Side-chain substitutions in an antibody Fv directed at an archaeal DUF1805 protein

A surface rich in charged side chains poses a chemical problem: a binder must compensate for the water it displaces from those charges while finding enough nonpolar area to bury. The site studied here, on a DUF1805 domain-containing protein from a Candidatus Bathyarchaeota archaeon, mixed glutamates, lysines and an arginine with scattered leucines and a proline. All structures and outcomes came from computational prediction, and real binding may differ.

Target sequence: MFEIDKFHIKGKSFQGVKVTLPDLPPLILIKGDRGFVMCGYLNLEVAEKLEATAAIVSGVNNFDDVLNAKIKSATTKANELGLEPGKVVKEVIENLNY

Starting Fv: VH: EVKLVESGGGLVKLGGSLKLSCAASGFTIKDYSMSWVRQTPEKRLELVAAIYRIDGRIYYPDTVKGLFTISRDNAKNTLYLQMSRLKSEDTALYYCTRDSKPKSGLRAIKYWGQGTSVTVSS VL: DIVLTQSTSSLSASLGDRVTITCRASQDIIKYLSWYQQRPDGTVKLLIYYASKLQSGVPSRFSGSGSGTDYSLTITNLEQEDIATYFCQQGYTYSRGTFGGGTKLEIK

Binder residues are marked HC (heavy chain) or LC (light chain) and numbered sequentially along each chain, without an antibody numbering scheme; unmarked residues belong to the target. Initially, CDR-H2 lay against helical Glu80 and Leu81, CDR-H3 reached Glu48, Glu51 and Thr76, and CDR-L3 covered the loop bearing Glu84 and Pro85. Each trial was compared with the baseline, the best design up to that point.

In trial 1, HC G105S + LC Y94V greatly reduced predicted binding, and no reliable complex was obtained. LC Tyr94 in CDR-L3 had rested against Thr76, Asn79 and Glu80, whereas HC Gly105 in CDR-H3 had only grazed the target. Valine may have been too short to replace the ring, although the two effects were not separated.

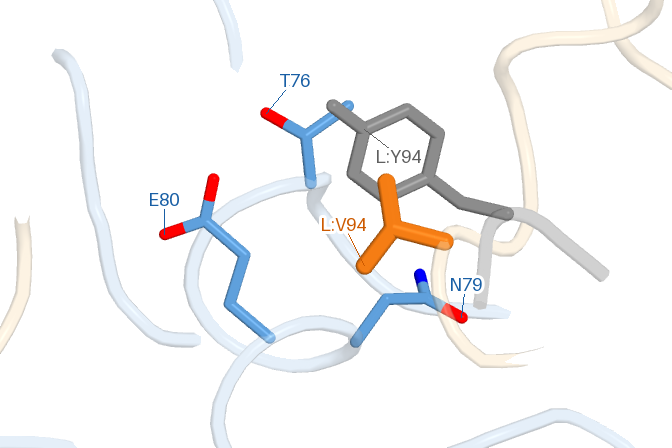
LC Y94V near Thr76, Asn79 and Glu80, with the old side chain gray, the new one orange and target residues blue. These views use one predicted model apiece and draw its polar contacts as dashes; some don't hold up in repeat predictions, and the text doesn't count them.

Trial 2, HC R53I + LC Y32S, also gave a large predicted loss, leaving the binding mode uncertain. Isoleucine could not reproduce the salt bridge from HC Arg53 in CDR-H2 to Glu80. Serine removed a CDR-L1 ring that had lightly contacted Leu44 and Glu48.

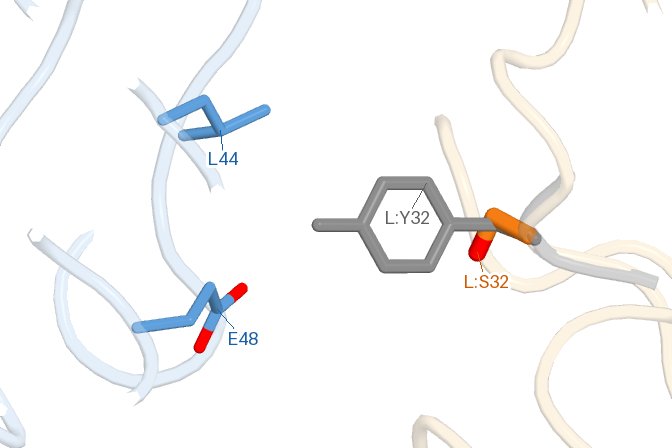
LC Y32S near Leu44 and Glu48, with the variant overlaid on the earlier pose.

With HC Y52F + LC Y92F in trial 3, predicted binding was improved. Both rings kept their partners, Glu80 and Pro85 respectively, although the LC Tyr92 hydrogen bond to the Lys72 backbone disappeared, as did a contact between HC Pro102 and Lys77. Removing hydroxyls may have made the rings easier to bury, but neither substitution could be credited alone. Both entered the baseline.

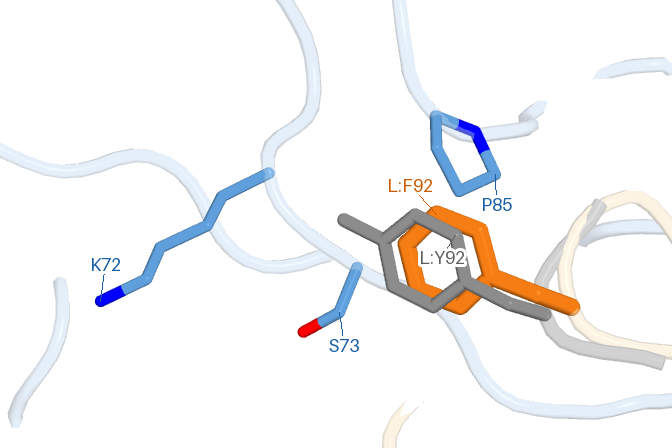
LC Y92F near Lys72, Ser73 and Pro85.

In trial 4, LC R96F was predicted to bind worse. The CDR-L3 arginine had formed a salt bridge with Glu84, while phenylalanine found no lasting partner. That bridge apparently outweighed any repulsion from nearby Lys87. A backbone hydrogen bond from LC Tyr94 also shifted from Asn79 to Glu84.

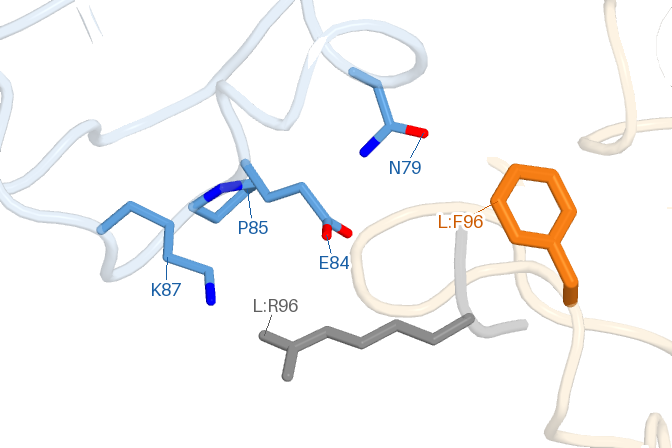
LC R96F near Asn79, Glu84, Pro85 and Lys87.

Predicted affinity decreased sharply with HC R57T in trial 5. This CDR-H2 arginine had lain along Leu81 and hydrogen-bonded to the Glu80 backbone; threonine scarcely reached either. The position seemed to need a long side chain with a hydrogen-bond donor at its tip.

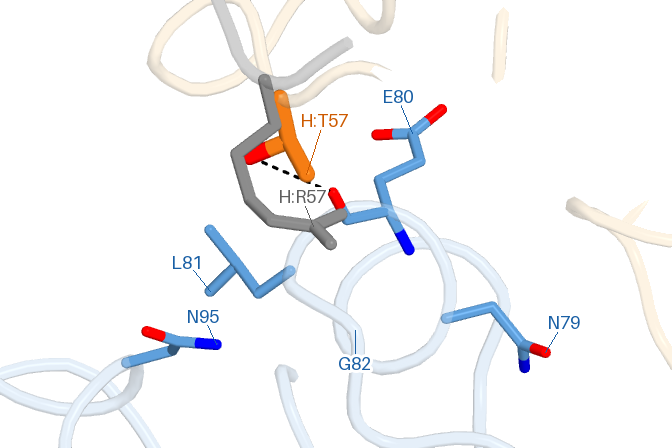
HC R57T near Asn79, Glu80, Leu81, Gly82 and Asn95.

Trial 6, HC R53D, produced a large predicted loss. The salt bridge to Glu80 gave way to neighboring negative charges. Together with trial 2, this suggested that pairing with Glu80 mattered more than the arginine's unfavorable proximity to Lys77.

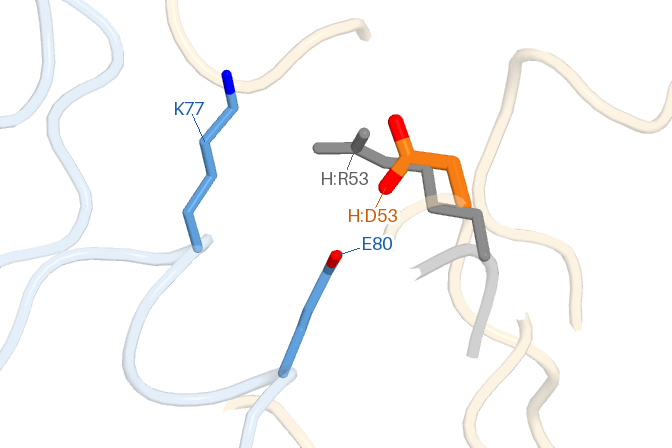
HC R53D near Lys77 and Glu80.

HC F52H + HC P102N left predicted binding essentially unchanged in trial 7. Histidine preserved the ring contact with Glu80. In CDR-H3, asparagine kept proline's contact with Thr76 and added a hydrogen bond there, but no longer leaned on Glu80. The substitutions were either each tolerated or offset one another, and the baseline was retained.

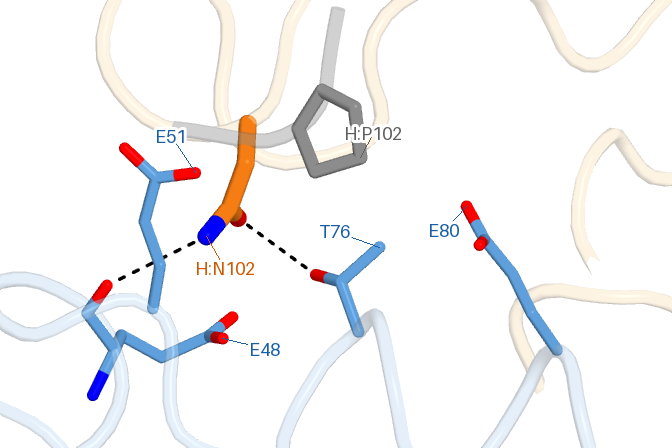
HC P102N near Glu48, Glu51, Thr76 and Glu80.

Trial 8, HC R107G + LC Y32R, reduced predicted binding. HC Arg107 in CDR-H3 had formed a salt bridge with Glu48 and hydrogen bonds with Thr76 and the Ala74 backbone, all lost with glycine. The new LC Arg32, replacing a tyrosine hydrogen-bonded to Glu48, took over the Glu48 and Ala74 interactions and bonded to Asn79. Compensation appeared incomplete, perhaps because it did not engage Thr76 and because LC Arg96 lost its bridge to Glu84.

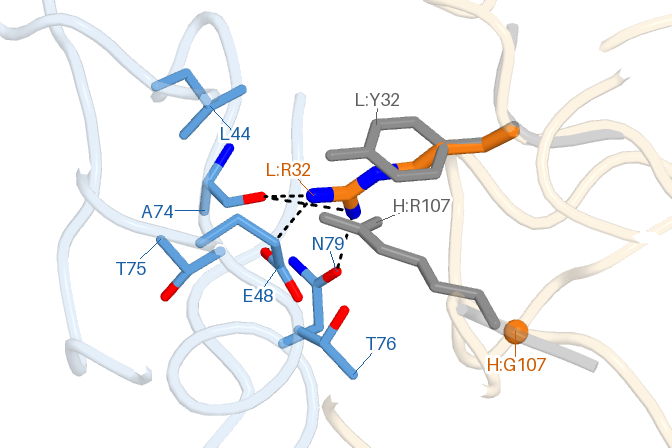
LC Y32R + HC R107G near Leu44, Glu48, Ala74, Thr76 and Asn79.

In trial 9, LC Y32S + LC Y50F was predicted to bind much worse and could not be placed reliably on the target. LC Tyr32 had been hydrogen-bonded to Glu48, while LC Tyr50 in CDR-L2 had only brushed Glu45. The recurrence of LC Y32S from trial 2 suggested a role for that tyrosine without isolating it.

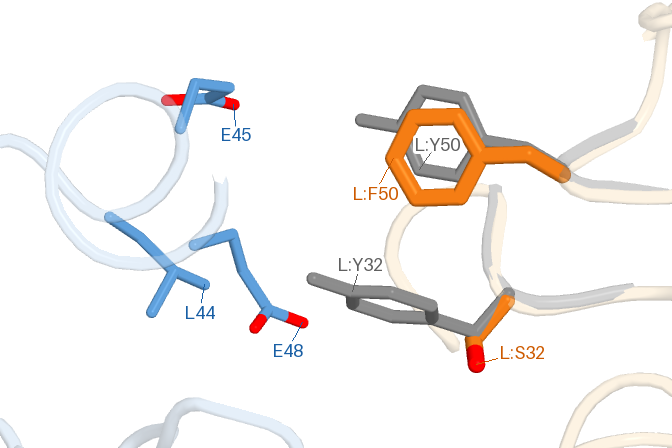
LC Y50F + LC Y32S near Leu44, Glu45 and Glu48, overlaid on the earlier pose.

HC S104T + LC T93V gave a predicted gain in trial 10. In CDR-L3, valine kept threonine's contact with Pro85 and extended it to Glu84, plausibly because a methyl group suited these carbon atoms better than a hydroxyl. HC Thr104 in CDR-H3 lost serine's faint contact with Glu48, and its contribution remained unknown. The pair was carried forward.

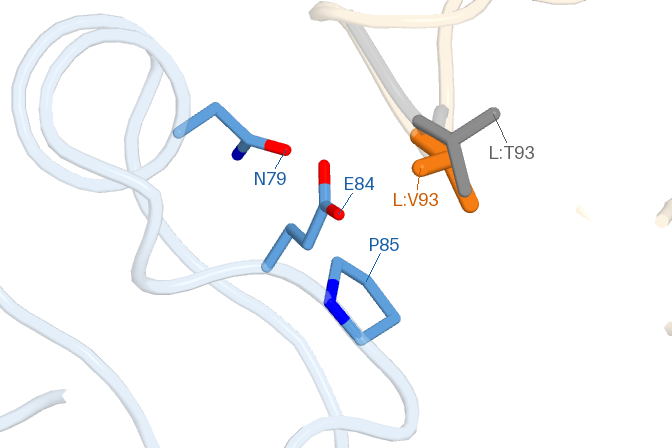
LC T93V near Asn79, Glu84 and Pro85.

For HC G105M + LC S95P in trial 11, predicted affinity decreased. Proline removed the hydrogen bond from LC Ser95 to Glu84 and may have constrained the CDR-L3 backbone. Methionine, replacing a glycine that skimmed Glu48, made no persistent contact in return.

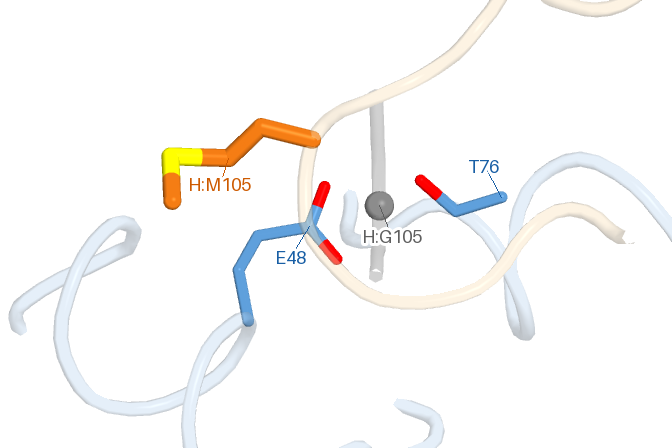
HC G105M near Glu48 and Thr76.

Trial 12, HC G105V, improved predicted binding and became the baseline. Valine itself did not engage the target, but neighboring HC Leu106 gained contact with Glu48. The branched residue may have favored a useful CDR-H3 conformation. Glycine was thus dispensable, and the predicted losses with serine and methionine could have arisen from the accompanying light-chain substitutions.

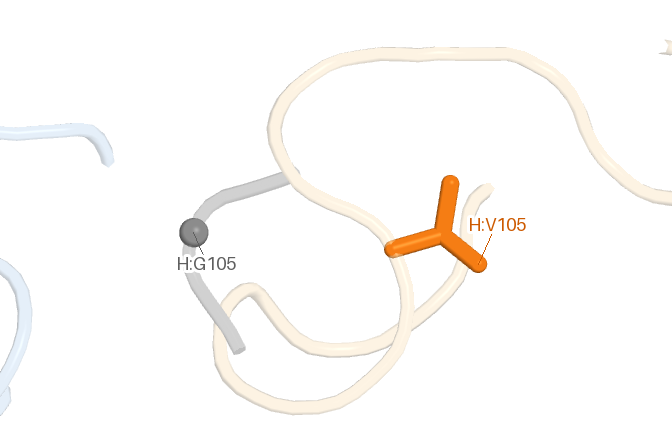
HC G105V, with the old binder overlaid on the new pose and no target residue close enough to draw.

In trial 13, HC R107T + LC Y32V caused a large predicted loss, with no dependable binding mode. Threonine lacked the charge and reach to replace the arginine's bonds to Glu48, Ala74 and Thr76, and valine removed the ring lying against Leu44. Unlike in trial 8, no substitute arginine was present, which may explain the steeper decline.

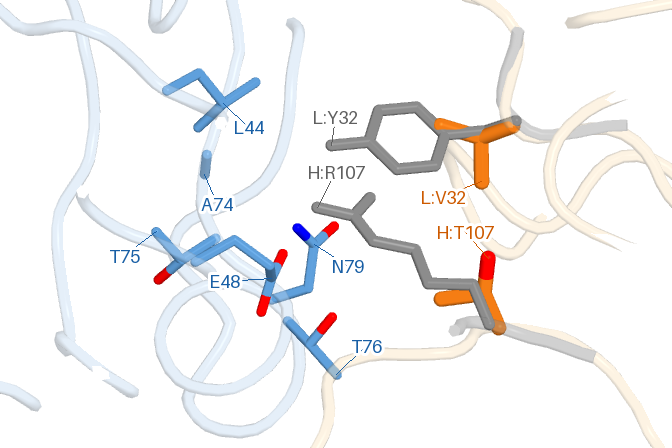
HC R107T + LC Y32V near Leu44, Glu48, Ala74 and Thr76, overlaid on the earlier pose.

HC D55E, in trial 14, was predicted to bind much worse. Both aspartate and glutamate formed a salt bridge from CDR-H2 to Arg34, so the contacts did not explain the result. The extra methylene may have imposed a less favorable geometry.

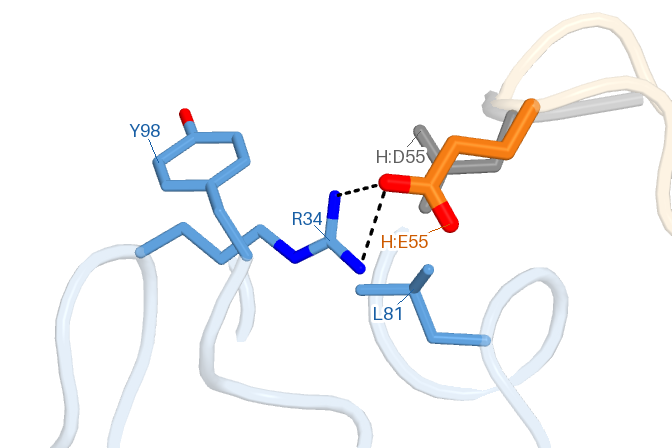
HC D55E near Arg34, Leu81 and Tyr98.

Predicted binding was greatly reduced by HC P102I + HC K103G in trial 15. Glycine abolished the salt bridge and side-chain contact between HC Lys103 and Glu51. Isoleucine met Glu51 and Lys77 rather than proline's partner Thr76, and HC Asp99 came near the similarly charged Glu80. Replacing proline and adding glycine may together have loosened CDR-H3.

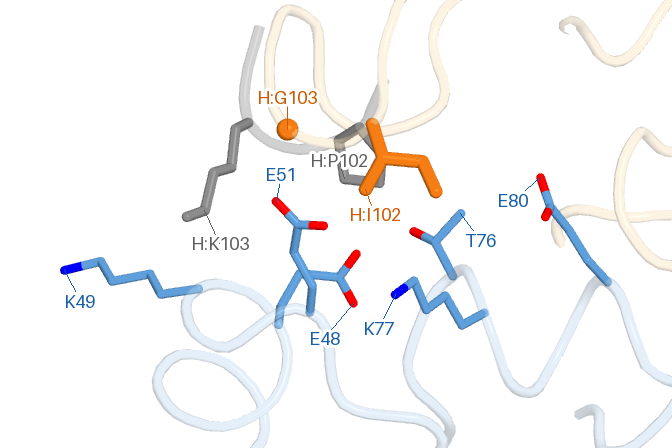
HC P102I + HC K103G near Glu48, Glu51, Thr76, Lys77 and Glu80.

Trial 16, HC I58T + HC K103G, gave a predicted loss. HC position 58 in CDR-H2 held no stable target contact in either form, and glycine again removed the bridge to Glu51. The hydrogen bond from HC Arg57 to the Leu81 backbone and the contact between HC Leu106 and Glu48 also vanished, so indirect effects of either substitution were possible.

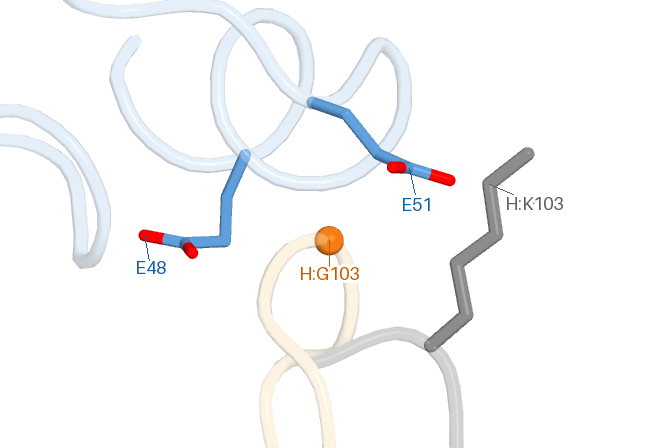
HC K103G near Glu48 and Glu51, with the old binder overlaid on the new pose.

With HC D55E + HC K103G in trial 17, predicted affinity decreased steeply. The bridge to Arg34 persisted, but the one to Glu51 was lost, and HC Phe52, HC Ile54 and HC Pro102 lost contact with Glu80, Lys77 and Thr76, respectively. LC Tyr32 gained a hydrogen bond to Glu48. Since HC D55E alone had caused a large predicted loss, the share due to glycine was unclear.

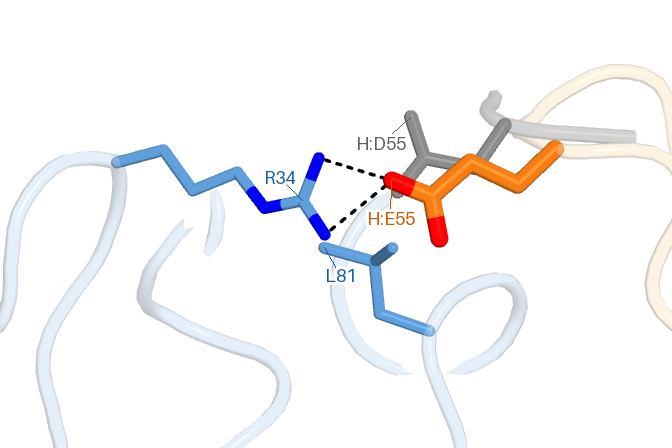
HC D55E near Arg34 and Leu81.

In trial 18, HC D99N + HC P102I was predicted to bind worse. Neither aspartate nor asparagine at HC position 99 in CDR-H3 engaged the target, while isoleucine kept the Thr76 contact and added one with Glu48. These contacts did not account for the decline; an altered loop conformation was one possibility.

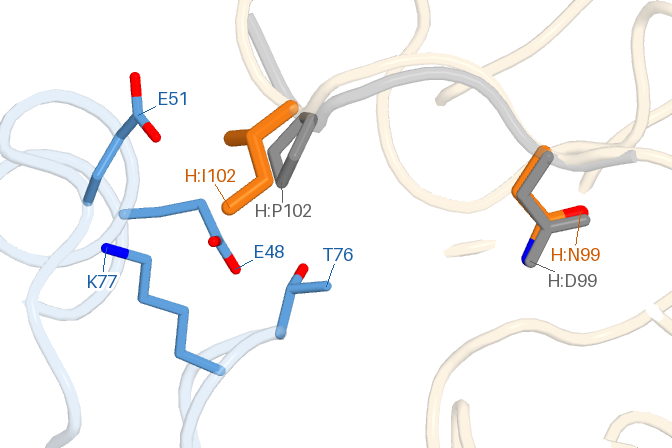
HC P102I + HC D99N near Glu48, Glu51, Thr76 and Lys77.

The best design overall came from trial 12 and carried HC Y52F + HC S104T + HC G105V + LC Y92F + LC T93V. Its interface was modelled with confidence, and it was predicted to bind much better than the starting Fv.

Final Fv: VH: EVKLVESGGGLVKLGGSLKLSCAASGFTIKDYSMSWVRQTPEKRLELVAAIFRIDGRIYYPDTVKGLFTISRDNAKNTLYLQMSRLKSEDTALYYCTRDSKPKTVLRAIKYWGQGTSVTVSS VL: DIVLTQSTSSLSASLGDRVTITCRASQDIIKYLSWYQQRPDGTVKLLIYYASKLQSGVPSRFSGSGSGTDYSLTITNLEQEDIATYFCQQGFVYSRGTFGGGTKLEIK

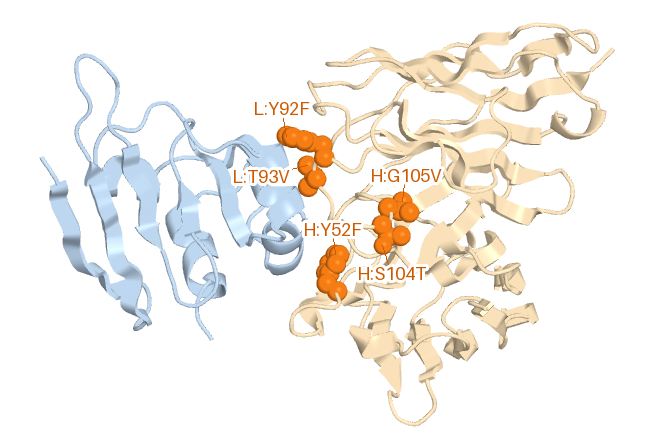
The final complex, with the target pale blue, the binder pale orange and side chains differing from the start shown as orange spheres.

Overall, the predictions favored a binder that met the target's exposed charges with partners of suitable length. Single substitutions supported arginine at HC 53 for Glu80, at HC 57 for Leu81 and the adjoining backbone, and at LC 96 for Glu84, along with aspartate rather than glutamate at HC 55 for Arg34. Paired substitutions pointed less directly to HC Arg107 for Glu48, Ala74 and Thr76, HC Lys103 for Glu51, a hydrogen-bonding LC Ser95 for Glu84, and tyrosines at LC 32 by Leu44 and LC 94 across Thr76, Asn79 and Glu80.

Around these anchors, the predicted gains accompanied modest increases in nonpolar character: phenylalanine at HC 52 against Glu80, phenylalanine at LC 92 and valine at LC 93 against Pro85, and valine at HC 105, which probably acted through loop shape. The predictions argued against removing or reversing paired charges, shrinking the contacting tyrosines, placing isoleucine at HC 102, and assuming that a substitution was harmless because it preserved a salt bridge.